# A minibinder against a phosphoribulokinase/uridine kinase domain

Our target was a phosphoribulokinase/uridine kinase domain-containing protein from Flavobacteriaceae. Its site combined a loop near the N-terminus, a helix face and a neighbouring strand.

Target sequence: MIGDKLAYHSGFKQTNNKIIDTLRSQLLSGQRICIAIGGESGSGKTSLAYALLLDIENSLGLKGYLFHGDDYFFLPPKDNHNQRLKDIANVGSSEVDLKLLDKHLSSFLSNKGHINKPLVHYENNSIGCETIDSSRFDFCIVEGTYTMLLKNTTYKVFIENSFIDTKSNRVKRARDIMNDFNEKVLEIEHNIINEQSKYANMLVKNEVFK

Starting binder, 73 residues: MTDEEVKEEFREFLKTESFREELKQWAKENPDSPLAEFDPDDPSEGERIVSGLSIDELEQILFNFKSHEYRQR

Predicted structure:
């Protein structure tokens, strides 16, 4: 995620205003909260999470921290891909250390101070570490594919952006180069993640190709 | 934000050197943007930049800059 440009969607503001209106009294009371944003790969989770964080900071004068679920995979990105090539049944929430992420969310919500969290380095296929100080922040957002399964969250937002809707657009843009394995992975993820939308407090539709 | 609020925020950010450097990078990556024809470092061009870009492009540029600044904190 570091250094990548994020796509802004005009509907982000309306969506984020609804979330902020729902949580305003909790945020302004000084209650530490965690907002989870989930959905399929390519659904706009990361962009919506940054937009929400910035909107809360700007409108309420608070400081937020953003947890990325991608940092919590058990294996570095290329190693995880290789495990999927060996056995595609590995695709799923078991690839992500959700227990560790939940522990770190609990520590954040309790303001325990320093949290040593994993940090993925895509450029050299490694998982490093960074330390954050929870006392420097008023709230957090956690974004990721399986965040609907986390226990230590205050409010859960799920982005409805089905595999079928995104497949059509990907095929149009990458017609000459198609990767059947990647499409099969996305189909498996779709089936798993679609069942998790039932845990959301808010469902949103986000058009990522406008 | 209303369209006018977006434009006003963009005008305020134009006063910042780091934002102007981001605009130059944006123009390189988006050669079809009207921004490619303007010099962000020329103070007389500020209103031409703000009026020459669509609201969607102004919002996208602002969002990318702010999220990048967040990642640098």
């Amino acid at each position: 995620m570091i250094g990548d440009k994020l796509a802004y969607h005009s509907g982000f503001k309306q969506t984020n205003n609804k979330i902020i209106d729902t949580l305003r009294s909790q945020l302004l009371s000084g209650q530490r909260i965690c907002i989870a944003i989930g959905g399929e790969s390519g659904s706009g989770k990361t962009s919506l999470a940054y937009a929400l964080l910035l909107d809360i900071e700007n409108s309420l004068g608070l400081k937020g921290y953003l947890f990325h679920g991608d940092d919590y995979f058990f294996l570095p990105p290329k190693d995880n891909h290789n495990q999927r090539l060996k056995d595609i049944a590995n695709v799923g929430s078991s690839e992500v250390d959700l227990k560790l992420l939940d522990k770190h969310l609990s520590s954040f919500l309790s303001n325990k101070g320093h949290i040593n969290k994993p940090l993925v380095h895509y450029e050299n296929n490694s998982i490093g570490c960074e330390t954050i100080d929870s006392s420097r922040f008023d709230f957090c957002i956690v974004e990721g594919t399986y965040t609907m399964l986390l226990k230590n969250t205050t409010y859960k937002v799920f982005i409805e952006n089905s595999f079928i809707d995104t497949k059509s657009n990907r095929v149009k843009r990458a017609r000459d180069i198609m990767n059947d394995f990647n499409e099969k992975v996305l189909e498996i993820e779709h089936n798993i993640i679609n069942e998790q939308s039932k845990y959301a407090n808010m469902l949103v539709k986000n058009e990522v190709f406008k | 934000m209303t369209d006018e609020e977006v434009k006003e925020e963009f005008r305020e950010f134009l006063k910042t050197e780091s934002f102007r450097e981001e605009l130059k990078q944006w123009a390189k990556e988006n050669p079809d943007s009207p921004l490619a024809e303007f010099d962000p470092d020329d103070p007389s061009e500020g209103e031409r930049i703000v009026s020459g870009l669509s609201i969607d492009e102004l919002e996208q540029i602002l969002f990318n800059f702010k999220s990048h600044e967040y990642r640098q904190r």

Every structure and outcome here came from computation, with nothing measured at the bench. The binder met the site mainly through its fourth helix. A script chose substitutions, and each candidate was compared with the current lead, initially the starting design.

## The central pocket and its rim

We began with E22H, E29V, F63Q and R73E. Binder E22 had no steady partner, while E29 and R73 formed salt bridges with target K5 and E57. Binder F63 nestled among target L6, A7, Y8, S47, Y50, A51 and L54. Once these substitutions were introduced, the predicted interaction weakened greatly. No reliable pose emerged. Losing the ring and both salt bridges could each have contributed.

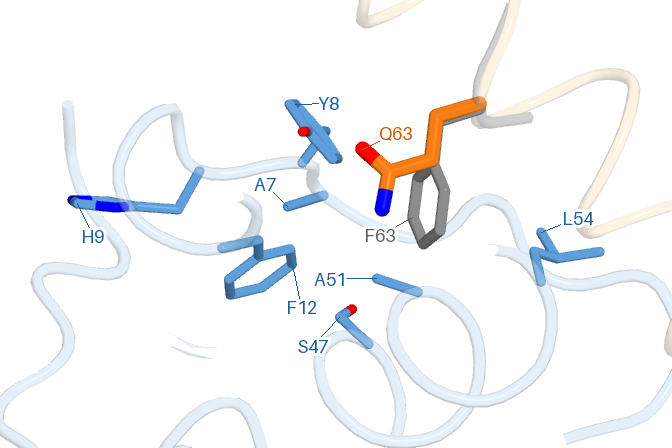
F63Q overlaid on the earlier pose near target Y8, A51 and L54, with the old side chain gray, the new one orange and target residues blue. Only one of the repeated predictions is pictured each time, with dashes for its possible hydrogen bonds; the text counts only contacts that most of the models share.

Next came R71Y and R73K. Binder R71 had touched target Y50 and hydrogen-bonded to the D4 backbone, while R73 paired with target E57. Following these substitutions, predicted binding was sharply reduced. The binder's placement became uncertain. Lysine preserved the charge, so the rigid tyrosine seemed the likelier culprit.

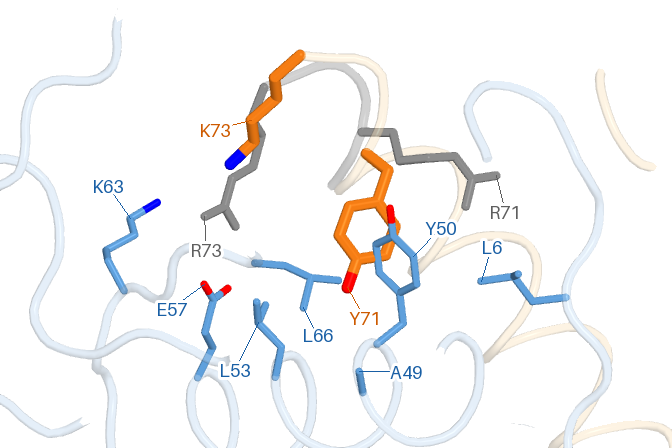
R71Y and R73K overlaid on the earlier pose near target Y50, E57 and K63.

Another candidate carried E22R, E59R, F63L and K66R. Binder E22 was free, E59 leaned on target Y8, F63 filled the pocket and K66 lay against target L54. With the current lead as baseline, predicted affinity fell steeply. The model could not settle on a pose. Leucine may have underfilled the pocket, though the arginines clouded that reading.

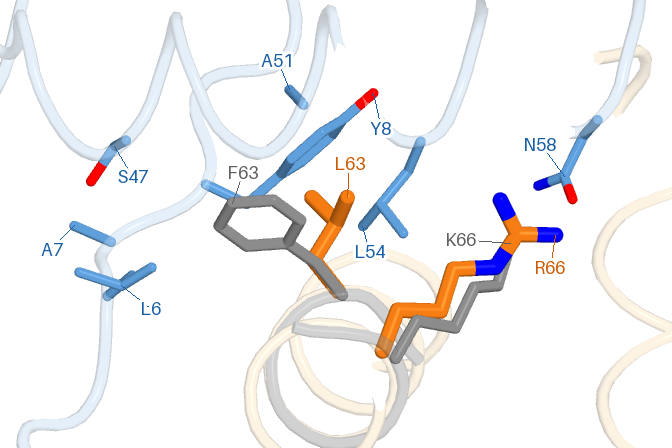
F63L and K66R overlaid on the earlier pose near target Y8, A51 and L54.

Then came M1F, W26F, Q60D and R71F. Binder M1 and W26 grazed target K13 and K5. Binder Q60 hydrogen-bonded to the target's L6 and Y8 backbone, and R71 to that of D4. This set greatly underperformed the current lead in the prediction. No dependable complex appeared, perhaps because aspartate lacks glutamine's hydrogen-bond donor and phenylalanine has no polar tip.

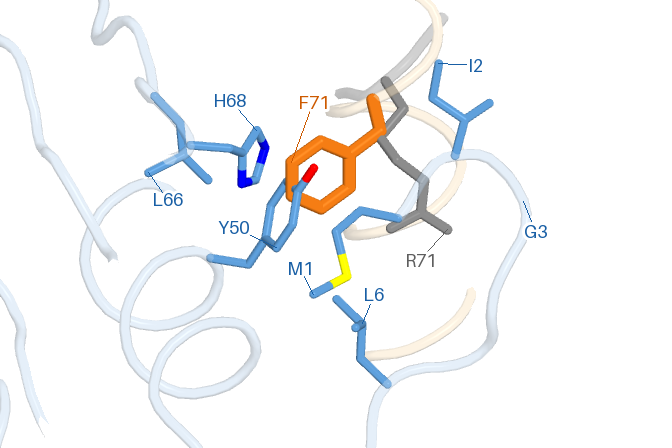
R71F overlaid on the earlier pose near target L6 and Y50.

## The surface around target Y50

We turned to E59Q and S67V, where the old binder residues rested on target Y8 and Y50, respectively. This pair greatly strengthened predicted binding and became the current lead. Binder Q59 retained target Y8, and V67 touched both target L6 and Y50. Binder R71 gained a hydrogen bond to target Y50, while Q60 stopped resting against target Y8. Valine plausibly filled a greasy gap that serine suited poorly, although removing the charge at 59 may also have helped.

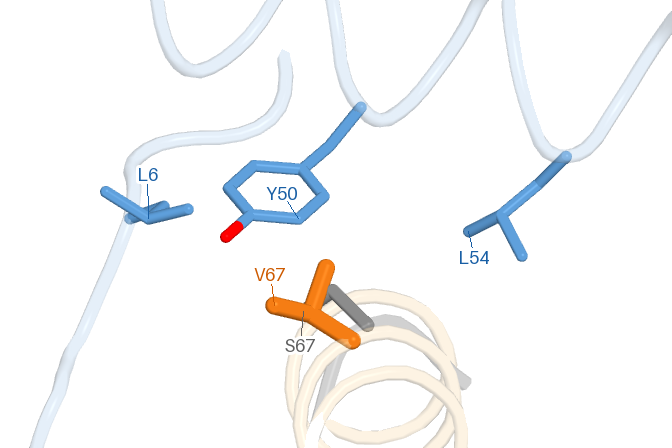
S67V beside target L6, Y50 and L54.

The next candidate combined Q59N, V67A, Y70Q and Q72H. Binder Q59 touched target Y8, V67 spanned target L6 and Y50, and Q72 had no steady contact. Binder Y70 lay on target Y50 and L53 and hydrogen-bonded to the G64 and L66 backbone. For predicted binding, the set was severely detrimental. Binder N59 lost target Y8, A67 lost target L6, and H72 merely brushed target M1. Binder Q70 kept target L53 but traded Y50 and the strand for a hydrogen bond to E57. The smaller side chains probably covered too little of the site, despite new contacts elsewhere.

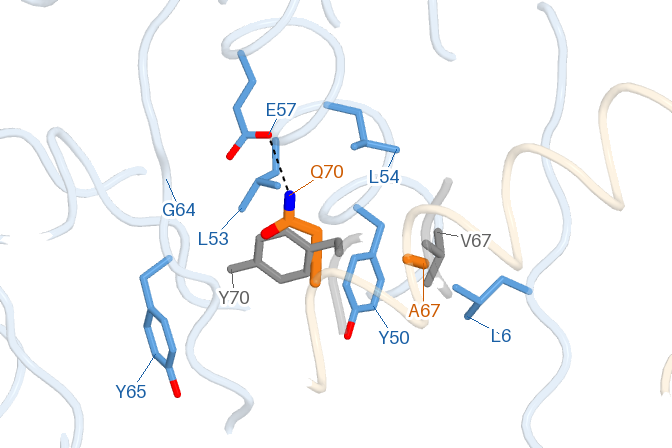
Y70Q and V67A near target L6, Y50, L53 and E57.

E22G, Q25A, V67F and Y70M followed. Binder E22 skimmed target I2, Q25 was free, and V67 and Y70 shared target Y50. Once these were introduced, the modelled interaction weakened drastically. The pose was unresolved. Phenylalanine may have crowded the gap, and methionine had no hydroxyl to offer the target's strand.

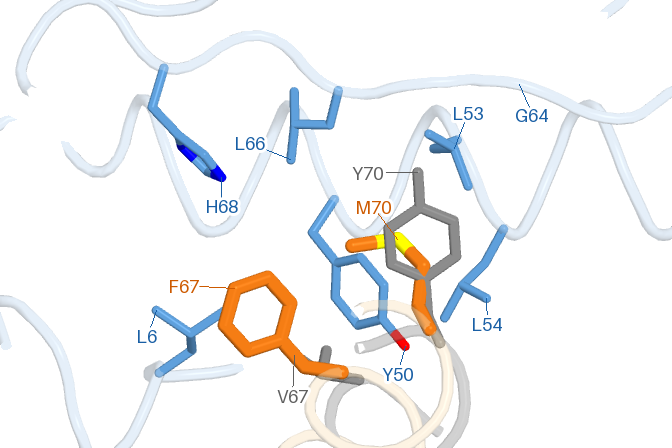
Y70M and V67F near target L6, Y50, G64 and L66.

## The target's N-terminal loop

We then tried Q60I and R71E. Binder Q60 hydrogen-bonded to the target's loop backbone, and R71 to target Y50. Following these substitutions, predicted binding was reduced. Binder E71 kept its hydrogen bond, but I60 only grazed target G3, L6 and Y8, and K66 lost target L54. Isoleucine's inability to hydrogen-bond through its side chain was a likely cause, alongside the charge reversal.

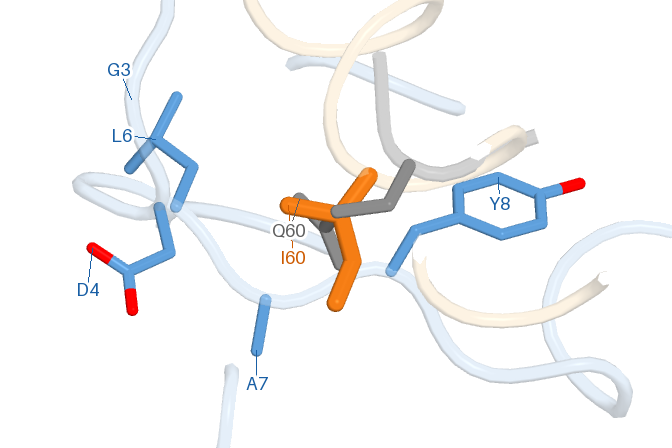
Q60I beside target L6, A7 and Y8.

Next were Q59M and F63H, replacing the binder's contact with target Y8 and its pocket-filling ring. Against the current lead, computed affinity dropped sharply. No trustworthy pose was found. Histidine, smaller and more polar, may have suited the largely nonpolar pocket poorly.

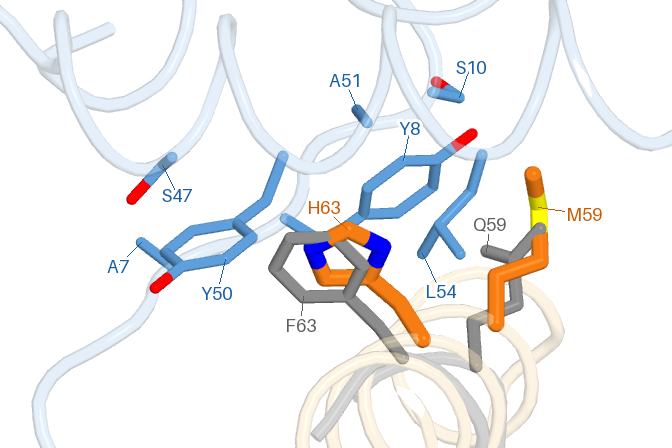
F63H and Q59M near target Y8, Y50, A51 and L54.

Another candidate paired Q25H with Q59M. Binder Q25 had no steady partner, and Q59 touched target Y8. In the prediction, it roughly matched the current lead, which stayed. Binder H25 remained free and M59 still touched target Y8. Methionine thus seemed tolerated, pointing to F63H as the previous candidate's problem.

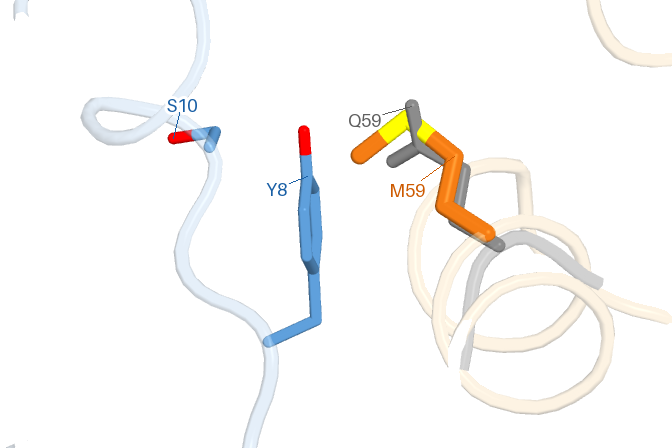
Q59M beside target Y8 and S10.

## The binder's scaffold

W26Y, A36N, R48E and L62M changed binder positions with no steady target contact. Together they strengthened predicted binding, and all were carried forward in the current lead. None of the new residues made a steady contact, and binder N64 lost a hydrogen bond to the target L6 backbone. The contacts did not explain the gain.

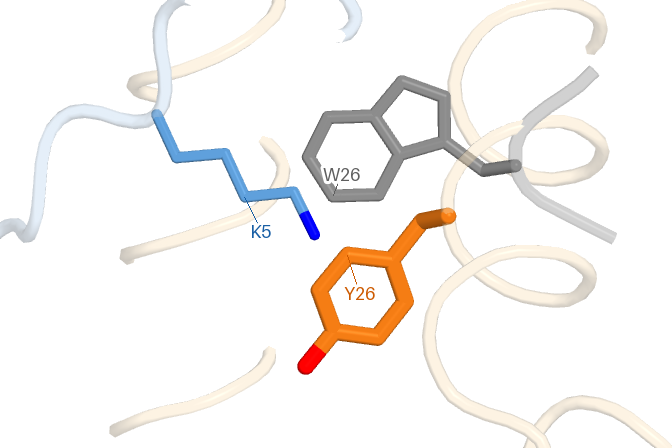
W26Y shown with target K5.

## The polar edges of the site

We moved to E29A, Q60A, K66R and R71F. Binder E29 brushed target I2, Q60 held the loop backbone, and K66 touched target L54. Binder R71 now had a salt bridge with target D4 and a hydrogen bond to Y50. As far as predicted binding went, the set was highly detrimental. The binder could not be placed reliably, possibly because polar links at 60 and 71 disappeared together.

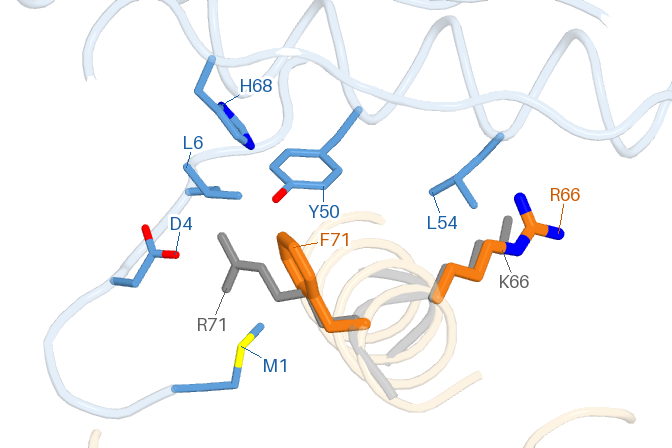
R71F and K66R overlaid on the earlier pose near target D4, Y50 and L54.

Then came Q25H, Q60D, K66R and Y70W. Binder Q25 grazed target I2, while Q60, K66 and Y70 engaged the target's loop, L54 and strand, respectively. Once these were introduced, the predicted interaction weakened. Binder H25 had no steady contact, R66 only skimmed target L54, and R71 lost its salt bridge. Binder W70 added target Y65 and kept the backbone bond to G64 but not L66, while D60 kept that to target Y8 but not L6. The lost hydrogen bonds may have outweighed the gains.

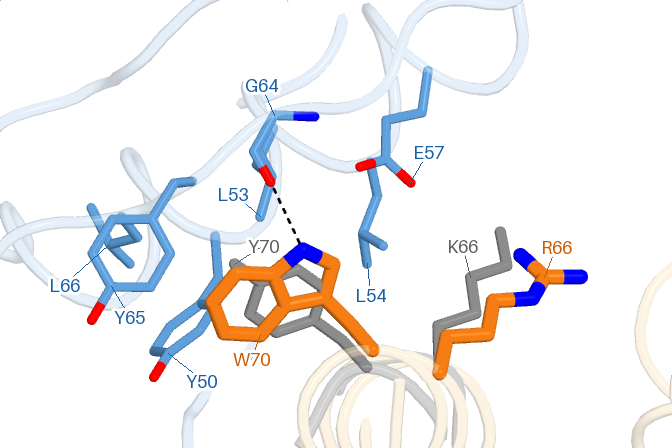
Y70W and K66R near target Y50, L54, G64 and Y65.

E29F, Q59L, Q60Y and H68L came next. Binder E29 brushed target I2, Q59 and Q60 engaged the loop, and H68 was free. Following these substitutions, predicted binding was greatly reduced. The pose shifted. Binder L59 kept target Y8 and L68 reached target M1, but F29 had no steady partner and Y60 made only glancing loop contacts. Tyrosine was perhaps too bulky to reproduce glutamine's backbone bonds.

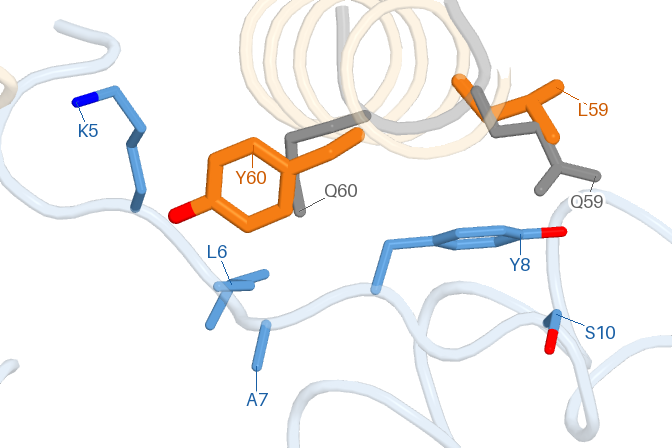
Q60Y and Q59L near target L6, A7 and Y8.

We also tried E17P and R71K. Binder E17 was free, while R71 engaged target D4 and Y50. Predicted affinity stayed near baseline, and the current lead was kept. Binder P17 made no steady contact, and K71 rested on target Y50 without the salt bridge or hydrogen bond. Those bonds therefore seemed dispensable with a long, positive side chain in place.

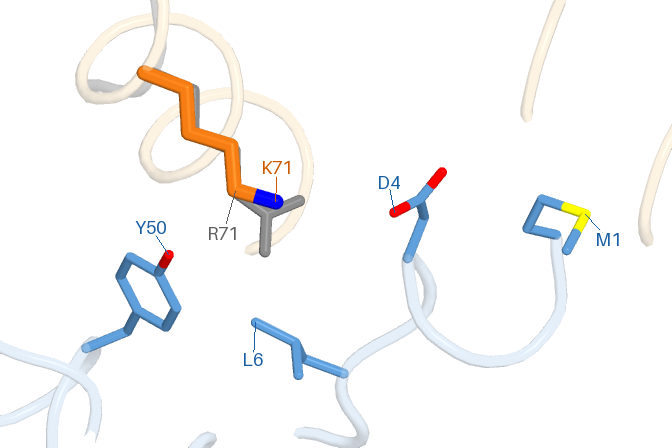
R71K near target D4 and Y50.

## What this target wants

The best design carried W26Y, A36N, R48E, E59Q, L62M and S67V. It had a confidently modelled interface and was predicted to bind far better than the start.

Final sequence: MTDEEVKEEFREFLKTESFREELKQYAKENPDSPLNEFDPDDPSEGEEIVSGLSIDELQQIMFNFKVHEYRQR

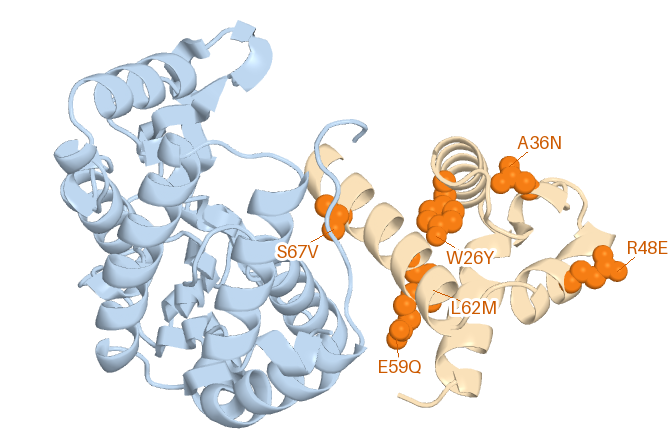
The final complex, target pale blue and binder pale orange, with side chains that differ from the start as orange spheres.

The predictions favored a nonpolar centre on the binder's fourth helix: phenylalanine at 63 in the pocket, and compact valine at 67 against target L6 and Y50. On either side, they favored glutamine at 60 and tyrosine at 70, hydrogen-bonding to the backbone of the target's loop and strand. Binder position 59 accepted glutamine or methionine against target Y8, and 71 accepted arginine or lysine against target Y50. Binder K66 and R73 remained beside target L54 and E57.

The predictions argued against smaller or polar residues at 63, alanine or phenylalanine at 67, rings at 71, and replacing Q60 or Y70. Because substitutions always came in groups, these preferences remained inferences.